# Varying a minibinder against TusD

The target is the sulfurtransferase complex subunit TusD.

Target sequence: MQRISVLITSSPESLTACLDAVAFCRAAIDEGQSIDQIFFYQAGVYHANGLMDASANEVDLTKAWQSLAAEHAIPLLVCVGAASKRGVVDAEQATQAGLPQHNLFEPFKQVGLGEFFTLLHNSTKLVQF

Starting binder: VRIWQELPEEEAVNFSDGGIDVEIEGVDPEKDKVVGALLLYDDDADKYVVYFELRDENGNFKPAFVYIDSPDDGDFDPNKYYQ

Predicted structure:
């Protein structure tokens, strides 16, 4: 059984790459493999922006990640440095920085690269989208 | 930016042969083979870090991490592993 860490660097605007990432995770789970983490980095942090308004005709990638994570207890981890540079901040960071609002909500969690490294050491594979 | 390259086993290089001039705890420079690399930034350390995907002598997945001062100015170039 593979234990997979998934790294997302593609923006949600890259719809095909991101749909492939979600489909990969579901196929891997259906084959009896496990996903240890989904780690959002670089432009991938925008997946965690809870204020993006998806129209009725758009795929809501943020909700796709949330549903997958909730069903299989997969951590949705967001690189804190990459997120803050791009204006994606949780309530704690917004308060500490004196920002008027926050836009990152549970189940997404801001973490440092240390968490990525720790979980990756328990994995048997890394896949990037 | 991805700097990862996946190599067939017969094209993989030993860690010591990949042009890496740093010692990493737990890495056997003569036996561990590099199959990919990725450049990351550690905000807490305020440093770049290179993830190396290795295979040990038995072919098992082995992640390794190397902190560097700059990807552009050092004697170390992780882009040697990216095509």
């Amino acid at each position: 059984m593979q234990r997979i860490s998934v790294l997302i660097t593609s923006s949600p605007e890259s719809l095909t790459a991101c749909l492939d990432a979600v489909a990969f995770c579901r196929a891997a789970i259906d084959e009896g493999q496990s996903i240890d983490q989904i780690f959002f980095y670089q432009a991938g942090v925008y997946h965690a922006n809870g204020l993006m308004d998806a129209s009725a005709n758009e795929v809501d990638l943020t909700k796709a990640w949330q549903s997958l994570a909730a069903e299989h207890a997969i951590p949705l981890l967001v690189c804190v440095g990459a997120a803050s540079k791009r204006g994606v901040v949780d309530a704690e960071q917004a308060t500490q920085a004196g920002l008027p609002q926050h836009n990152l909500f549970e189940p997404f969690k801001q973490v440092g690269l240390g968490e990525f490294f720790t979980l990756l050491h328990n994995s048997t594979k890394l896949v990037q989208f | 930016v991805r700097i990862w390259q996946e190599l067939p086993e017969e094209e993989a290089v030993n860690f010591s042969d990949g042009g890496i001039d740093v010692e990493i705890e737990g890495v056997d420079p003569e036996k561990d083979k590099v199959v990919g690399a990725l450049l990351l930034y550690d905000d807490d350390a305020d440093k770049y870090v290179v993830y190396f995907e290795l295979r040990d002598e038995n072919g098992n997945f082995k992640p390794a991490f190397v902190y560097i001062d700059s990807p552009d100015d050092g004697d170390f170039d992780p882009n040697k592993y990216y095509q």

All structures and binding changes here are computational predictions, and none has been confirmed by measurement.

## The binder's sheet and a connecting loop

The first mutant carries Phe61Lys, and the predicted verdict is highly beneficial. On the binder's fourth strand, Phe61 lies against target Leu120, Ser123, Thr124 and Lys125, whereas lysine rests against target His121. The whole binder shifts: its Trp4 pairs backbones with target Leu126, and its Leu38 reaches target Phe116, while some contacts with Leu120 are lost. The gain may owe more to this new seating than to lysine itself. This mutant becomes the baseline, the best design so far and the parent of the next.

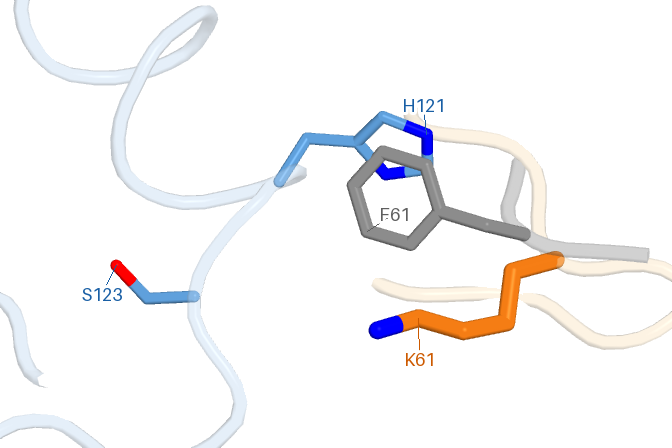
Phe61Lys near target His121 and Ser123, with the old binder overlaid on the new pose, the old side chain gray, the new one orange and target residues blue. Only one of the repeated predictions is pictured each time, with dashes for its possible hydrogen bonds; a bond that most other predictions lack is treated as absent in the text.

I'd call Asp43Glu a winner for predicted binding. In this binder loop, aspartate touches target Gly81 and forms a salt bridge with Lys85. Glutamate, one carbon longer, meets target Ala82 and bridges to Arg86 instead. Either acid complements this basic helix, so the contacts don't clearly explain the gain. Glu43 joins the baseline.

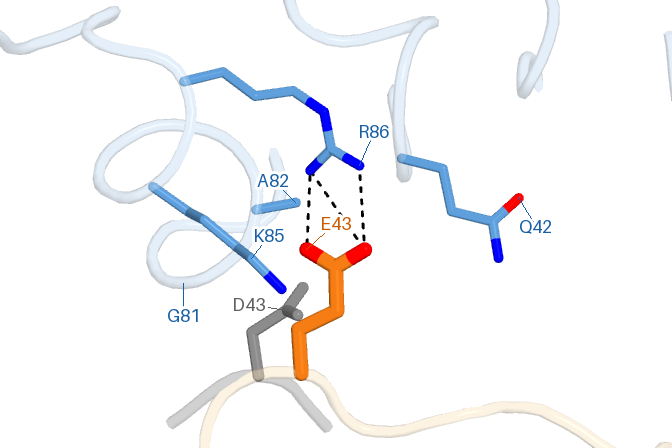
Asp43Glu beside target Gly81, Ala82, Lys85 and Arg86.

Next come Asp44Ala and Glu53Arg together, and predicted affinity improves. Binder position 44 only grazes the target, before and after. On the third strand, Glu53 hydrogen-bonds to target His121; arginine stays against that histidine but bonds to the backbone of target Leu120 and Ser123. Binder Tyr51 also gains a hydrogen bond to His121, and binder Glu43 a salt bridge to target Lys85. Arginine's long reach and hydrogen-bond donors suit exposed backbone carbonyls, though neither replacement can be credited alone here. Both enter the baseline.

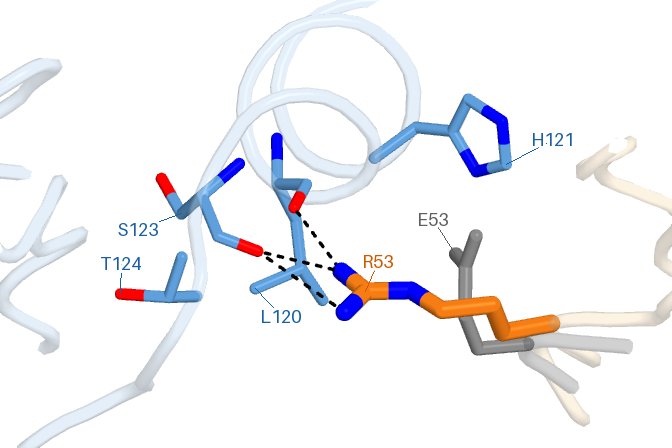
Glu53Arg with target Leu120, His121, Ser123 and Thr124.

## The hydrophobic center and the paired strand

Benchmarked against the baseline, Tyr51Arg ranks far lower for predicted binding. The binder's tyrosine lies against target Phe117, Leu120 and His121 and hydrogen-bonds to the histidine. Arginine keeps only the Phe117 contact, and binder Arg53 and Pro63 also stop resting on His121. A flexible, charged chain is probably a poor substitute for a ring on this largely nonpolar helix face.

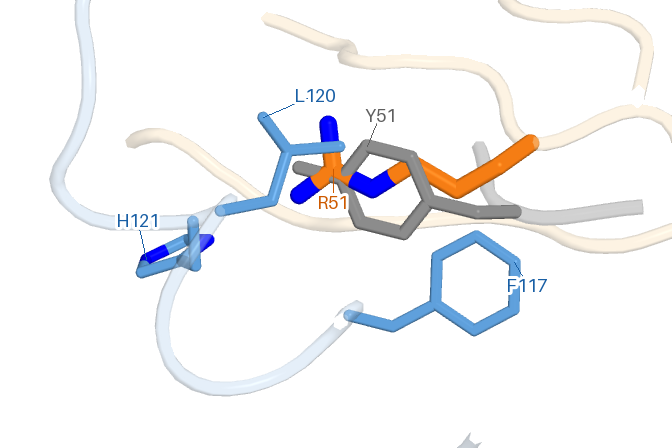
Tyr51Arg facing target Phe117, Leu120 and His121.

Leu38Ala is expected to leave the binder much less able to bind TusD. From the second strand, leucine reaches target Phe116 and Leu126, while alanine merely brushes Leu120 and Leu126. A lone methyl group likely leaves this hydrophobic space underfilled.

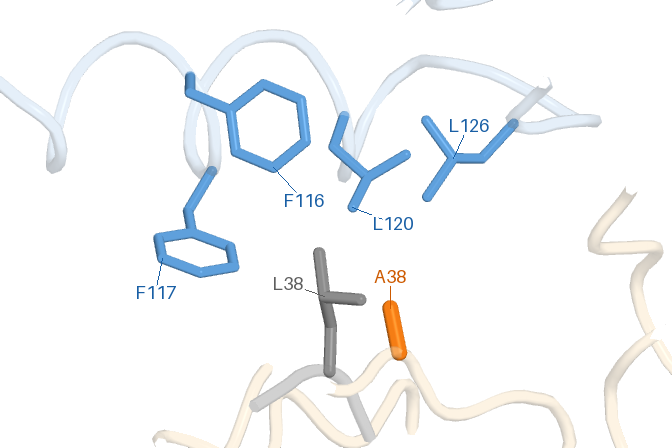
Leu38Ala among target Phe116, Phe117, Leu120 and Leu126.

As for Ile24Leu with Leu40Met, predicted binding is essentially unaffected. Binder position 24 makes no lasting target contact with either side chain. Leu40 sits against target Tyr41, Phe116 and Phe117, and methionine keeps these while extending to Leu7 and Leu113. The site seems to accept another flexible hydrophobe, but the pair brings no advantage and the baseline stays.

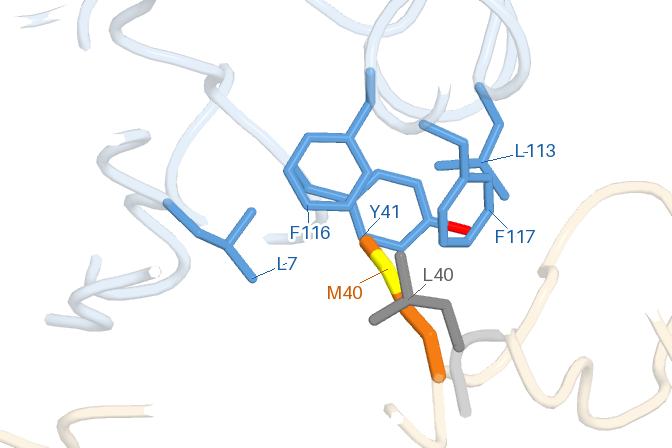
Leu40Met among target Leu7, Tyr41, Leu113, Phe116 and Phe117.

For Trp4Tyr, the computed verdict is severely detrimental. On the binder's first strand, both residues touch target Leu126 and pair with its backbone, and tyrosine even adds a hydrogen bond to target Gln128. Elsewhere, binder Tyr51 loses its hold on target His121, and binder Glu43 its bridge to Lys85. The larger tryptophan ring may help seat the whole sheet in a way the new bond cannot replace.

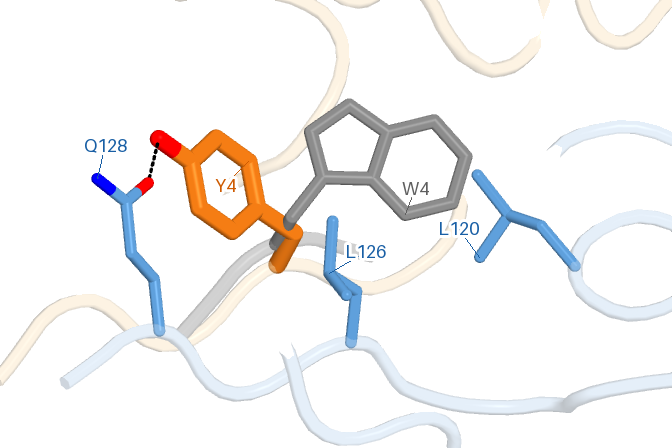
Trp4Tyr beside target Leu120, Leu126 and Gln128.

## Around target His121 and Lys85

I'd call Lys61Tyr a loser for predicted binding. The baseline's lysine leans on target His121 and hydrogen-bonds to its backbone. Tyrosine hardly reaches that residue, and binder Glu43 loses its bridge to target Lys85. Together with the starting phenylalanine, this suggests that aromatic rings suit position 61 poorly.

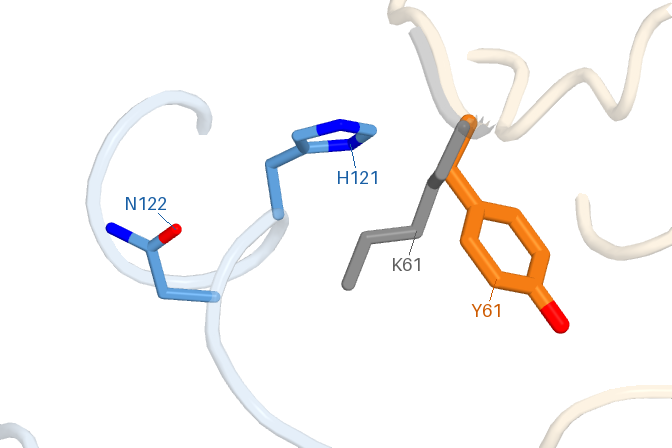
Lys61Tyr near target His121 and Asn122.

Glu43Asp restores the original loop residue, and modelled affinity is about maintained. Glutamate now bridges to both target Lys85 and Arg86; aspartate keeps the Lys85 bridge and sits against Gly81 and Ala82. Glutamate's earlier advantage apparently depends on the surrounding sequence, since either acid serves here. The baseline keeps Glu43.

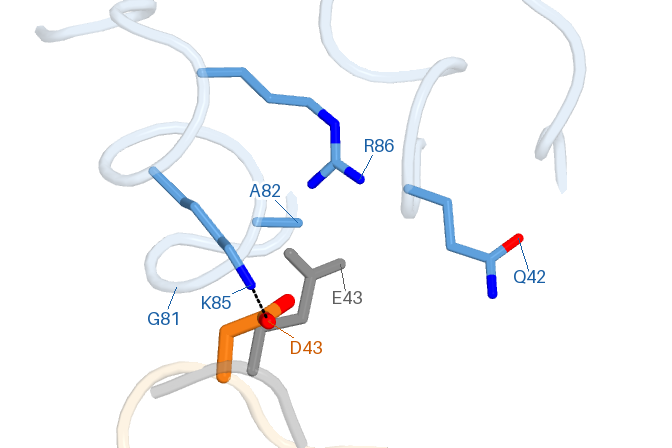
Glu43Asp beside target Gly81, Ala82, Lys85 and Arg86.

Set against the baseline, Arg53Asn ranks far lower for computed binding. The binder's arginine bonds to the backbone of target Leu120 and Ser123, while the much shorter asparagine loses those bonds and only skims His121. This single replacement supports the idea that reaching the end of the target helix matters.

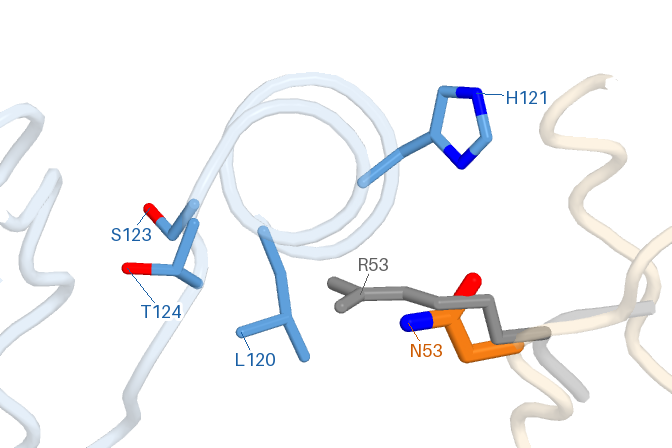
Arg53Asn with target Leu120, His121, Ser123 and Thr124.

## Facing target Phe116 and Phe117

Leu40Tyr and Arg53Phe together are predicted to leave the binder far less able to bind. Tyr40 keeps target Phe116 and Phe117 but trades target Tyr41 for Leu7. Phe53 touches target Leu120, yet its ring cannot supply arginine's hydrogen bonds. Binder Leu38 and Tyr51 lose contacts too. Crowding at 40, missing bonds at 53, or both could be responsible.

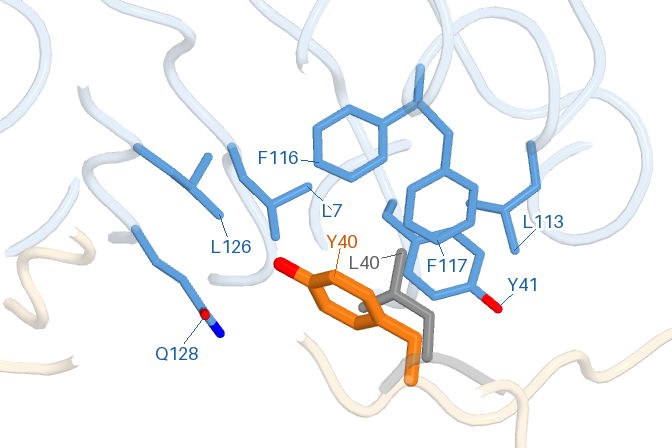
Leu40Tyr among target Leu7, Tyr41, Leu113, Phe116 and Phe117.

With Leu40Asp, predicted binding suffers badly. Leucine nestles among the rings of target Tyr41, Phe116 and Phe117, but the mutant cannot be placed reliably on the target, so there are no new contacts to read. The cost of burying a carboxylate among those rings is a likely cause.

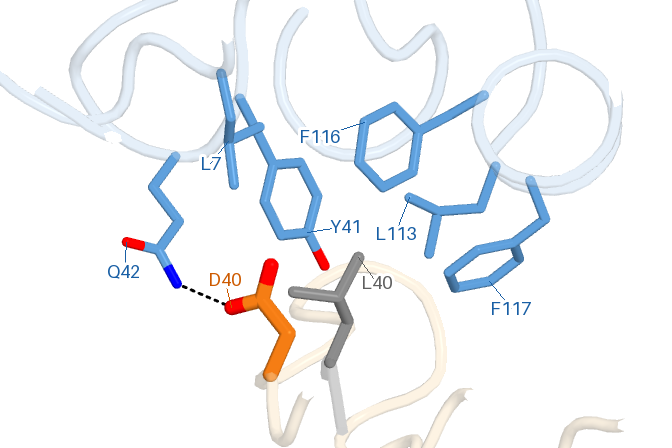
Leu40Asp with target Tyr41, Leu113, Phe116 and Phe117.

## The binder's fourth strand

The predicted verdict on Lys61Asp is that it is inconsequential. Aspartate gives up lysine's hydrogen bond to the backbone of target His121 and scarcely meets that residue, while binder Trp4 picks up target Leu120. Neither that bond nor the positive charge appears essential. Lys61 stays in the baseline.

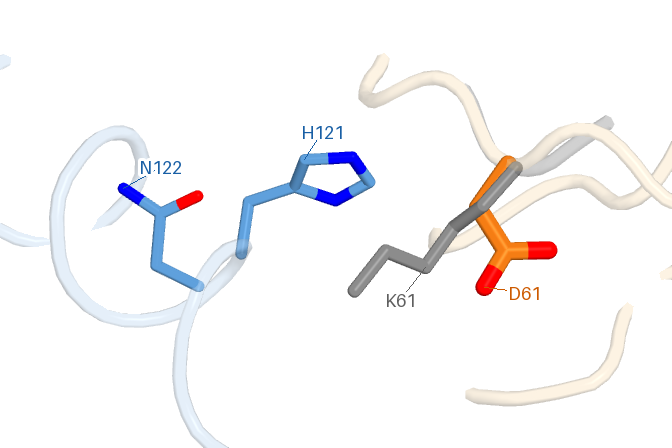
Lys61Asp near target His121 and Asn122.

I'd call Lys61Glu neutral for predicted binding. Glutamate also loses the bond to target His121, keeping only a glancing contact, and binder Glu43 drops its bridge to target Lys85. Position 61 seems comfortable with either charge, perhaps because it can face water. The baseline is unchanged.

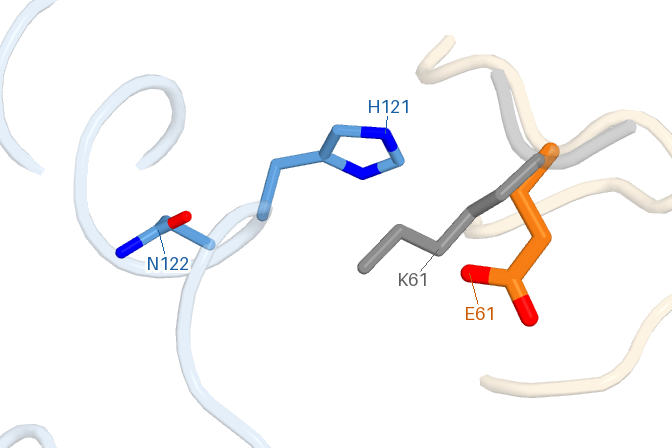
Lys61Glu near target His121 and Asn122.

## Across the target's helices and final strand

Leu38Ile comes paired with Glu43Asp, and expected affinity holds about level. Isoleucine touches target Leu120 in place of Phe116 and Leu126, while aspartate keeps the bridge to target Lys85 and loses Arg86. Unlike alanine, isoleucine preserves hydrophobic bulk at 38, which may matter more than its exact partners. Neither replacement is carried forward.

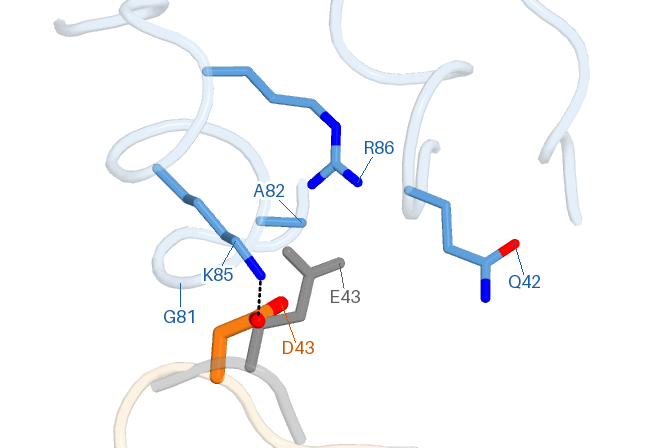
Glu43Asp in the paired mutant, beside target Gly81, Ala82, Lys85 and Arg86.

Compared with the baseline, the mutant with Val1Glu and Tyr51Phe ranks lower for predicted binding. At the binder's tip, glutamate keeps valine's contact with target Phe129 and adds Val127. Phe51 still lies against target Phe117, Leu120 and His121 but lacks the hydroxyl that bonds to the histidine. Binder Leu40 also parts from target Tyr41, and binder Arg53 from His121. The lost hydroxyl is a plausible cause, though its effect cannot be separated from Val1Glu.

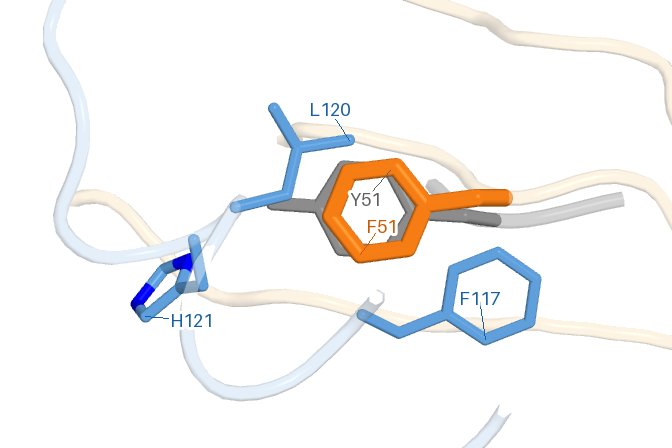
Tyr51Phe facing target Phe117, Leu120 and His121.

## The whole interface

The best design overall carries Asp43Glu, Asp44Ala, Glu53Arg and Phe61Lys. It is predicted to bind far better than the start, with a confidently modelled interface.

Final binder: VRIWQELPEEEAVNFSDGGIDVEIEGVDPEKDKVVGALLLYDEAADKYVVYFRLRDENGNKKPAFVYIDSPDDGDFDPNKYYQ

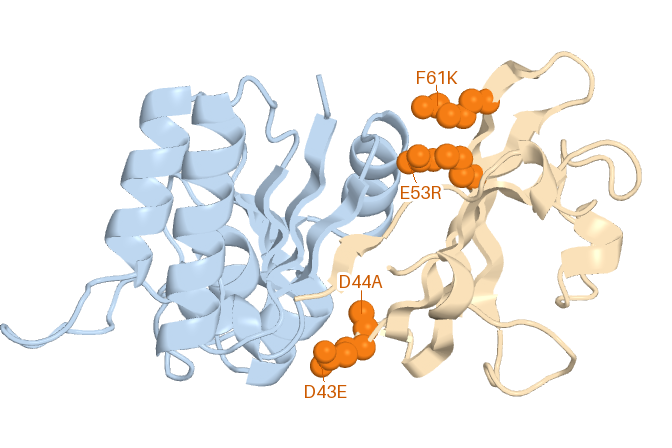
The final complex, with TusD pale blue, the binder pale orange and side chains that differ from the start as orange spheres.

The predictions favor a binder whose first strand pairs with the backbone of target Leu126 and Gln128, with tryptophan much preferred to tyrosine at binder position 4. Over target Phe116, Phe117 and Leu120, they favor substantial hydrophobic side chains: leucine or isoleucine at 38, leucine or methionine at 40, and tyrosine at 51, where it can also bond to target His121.

Around that center, they favor arginine at binder position 53 to reach the target backbone, either acid at 43 to meet the helix bearing target Lys85 and Arg86, and a charged residue of either sign at 61. The changes to avoid are shrinking 38 to alanine, putting aspartate at 40 or arginine at 51, shortening 53, and placing an aromatic ring at 61.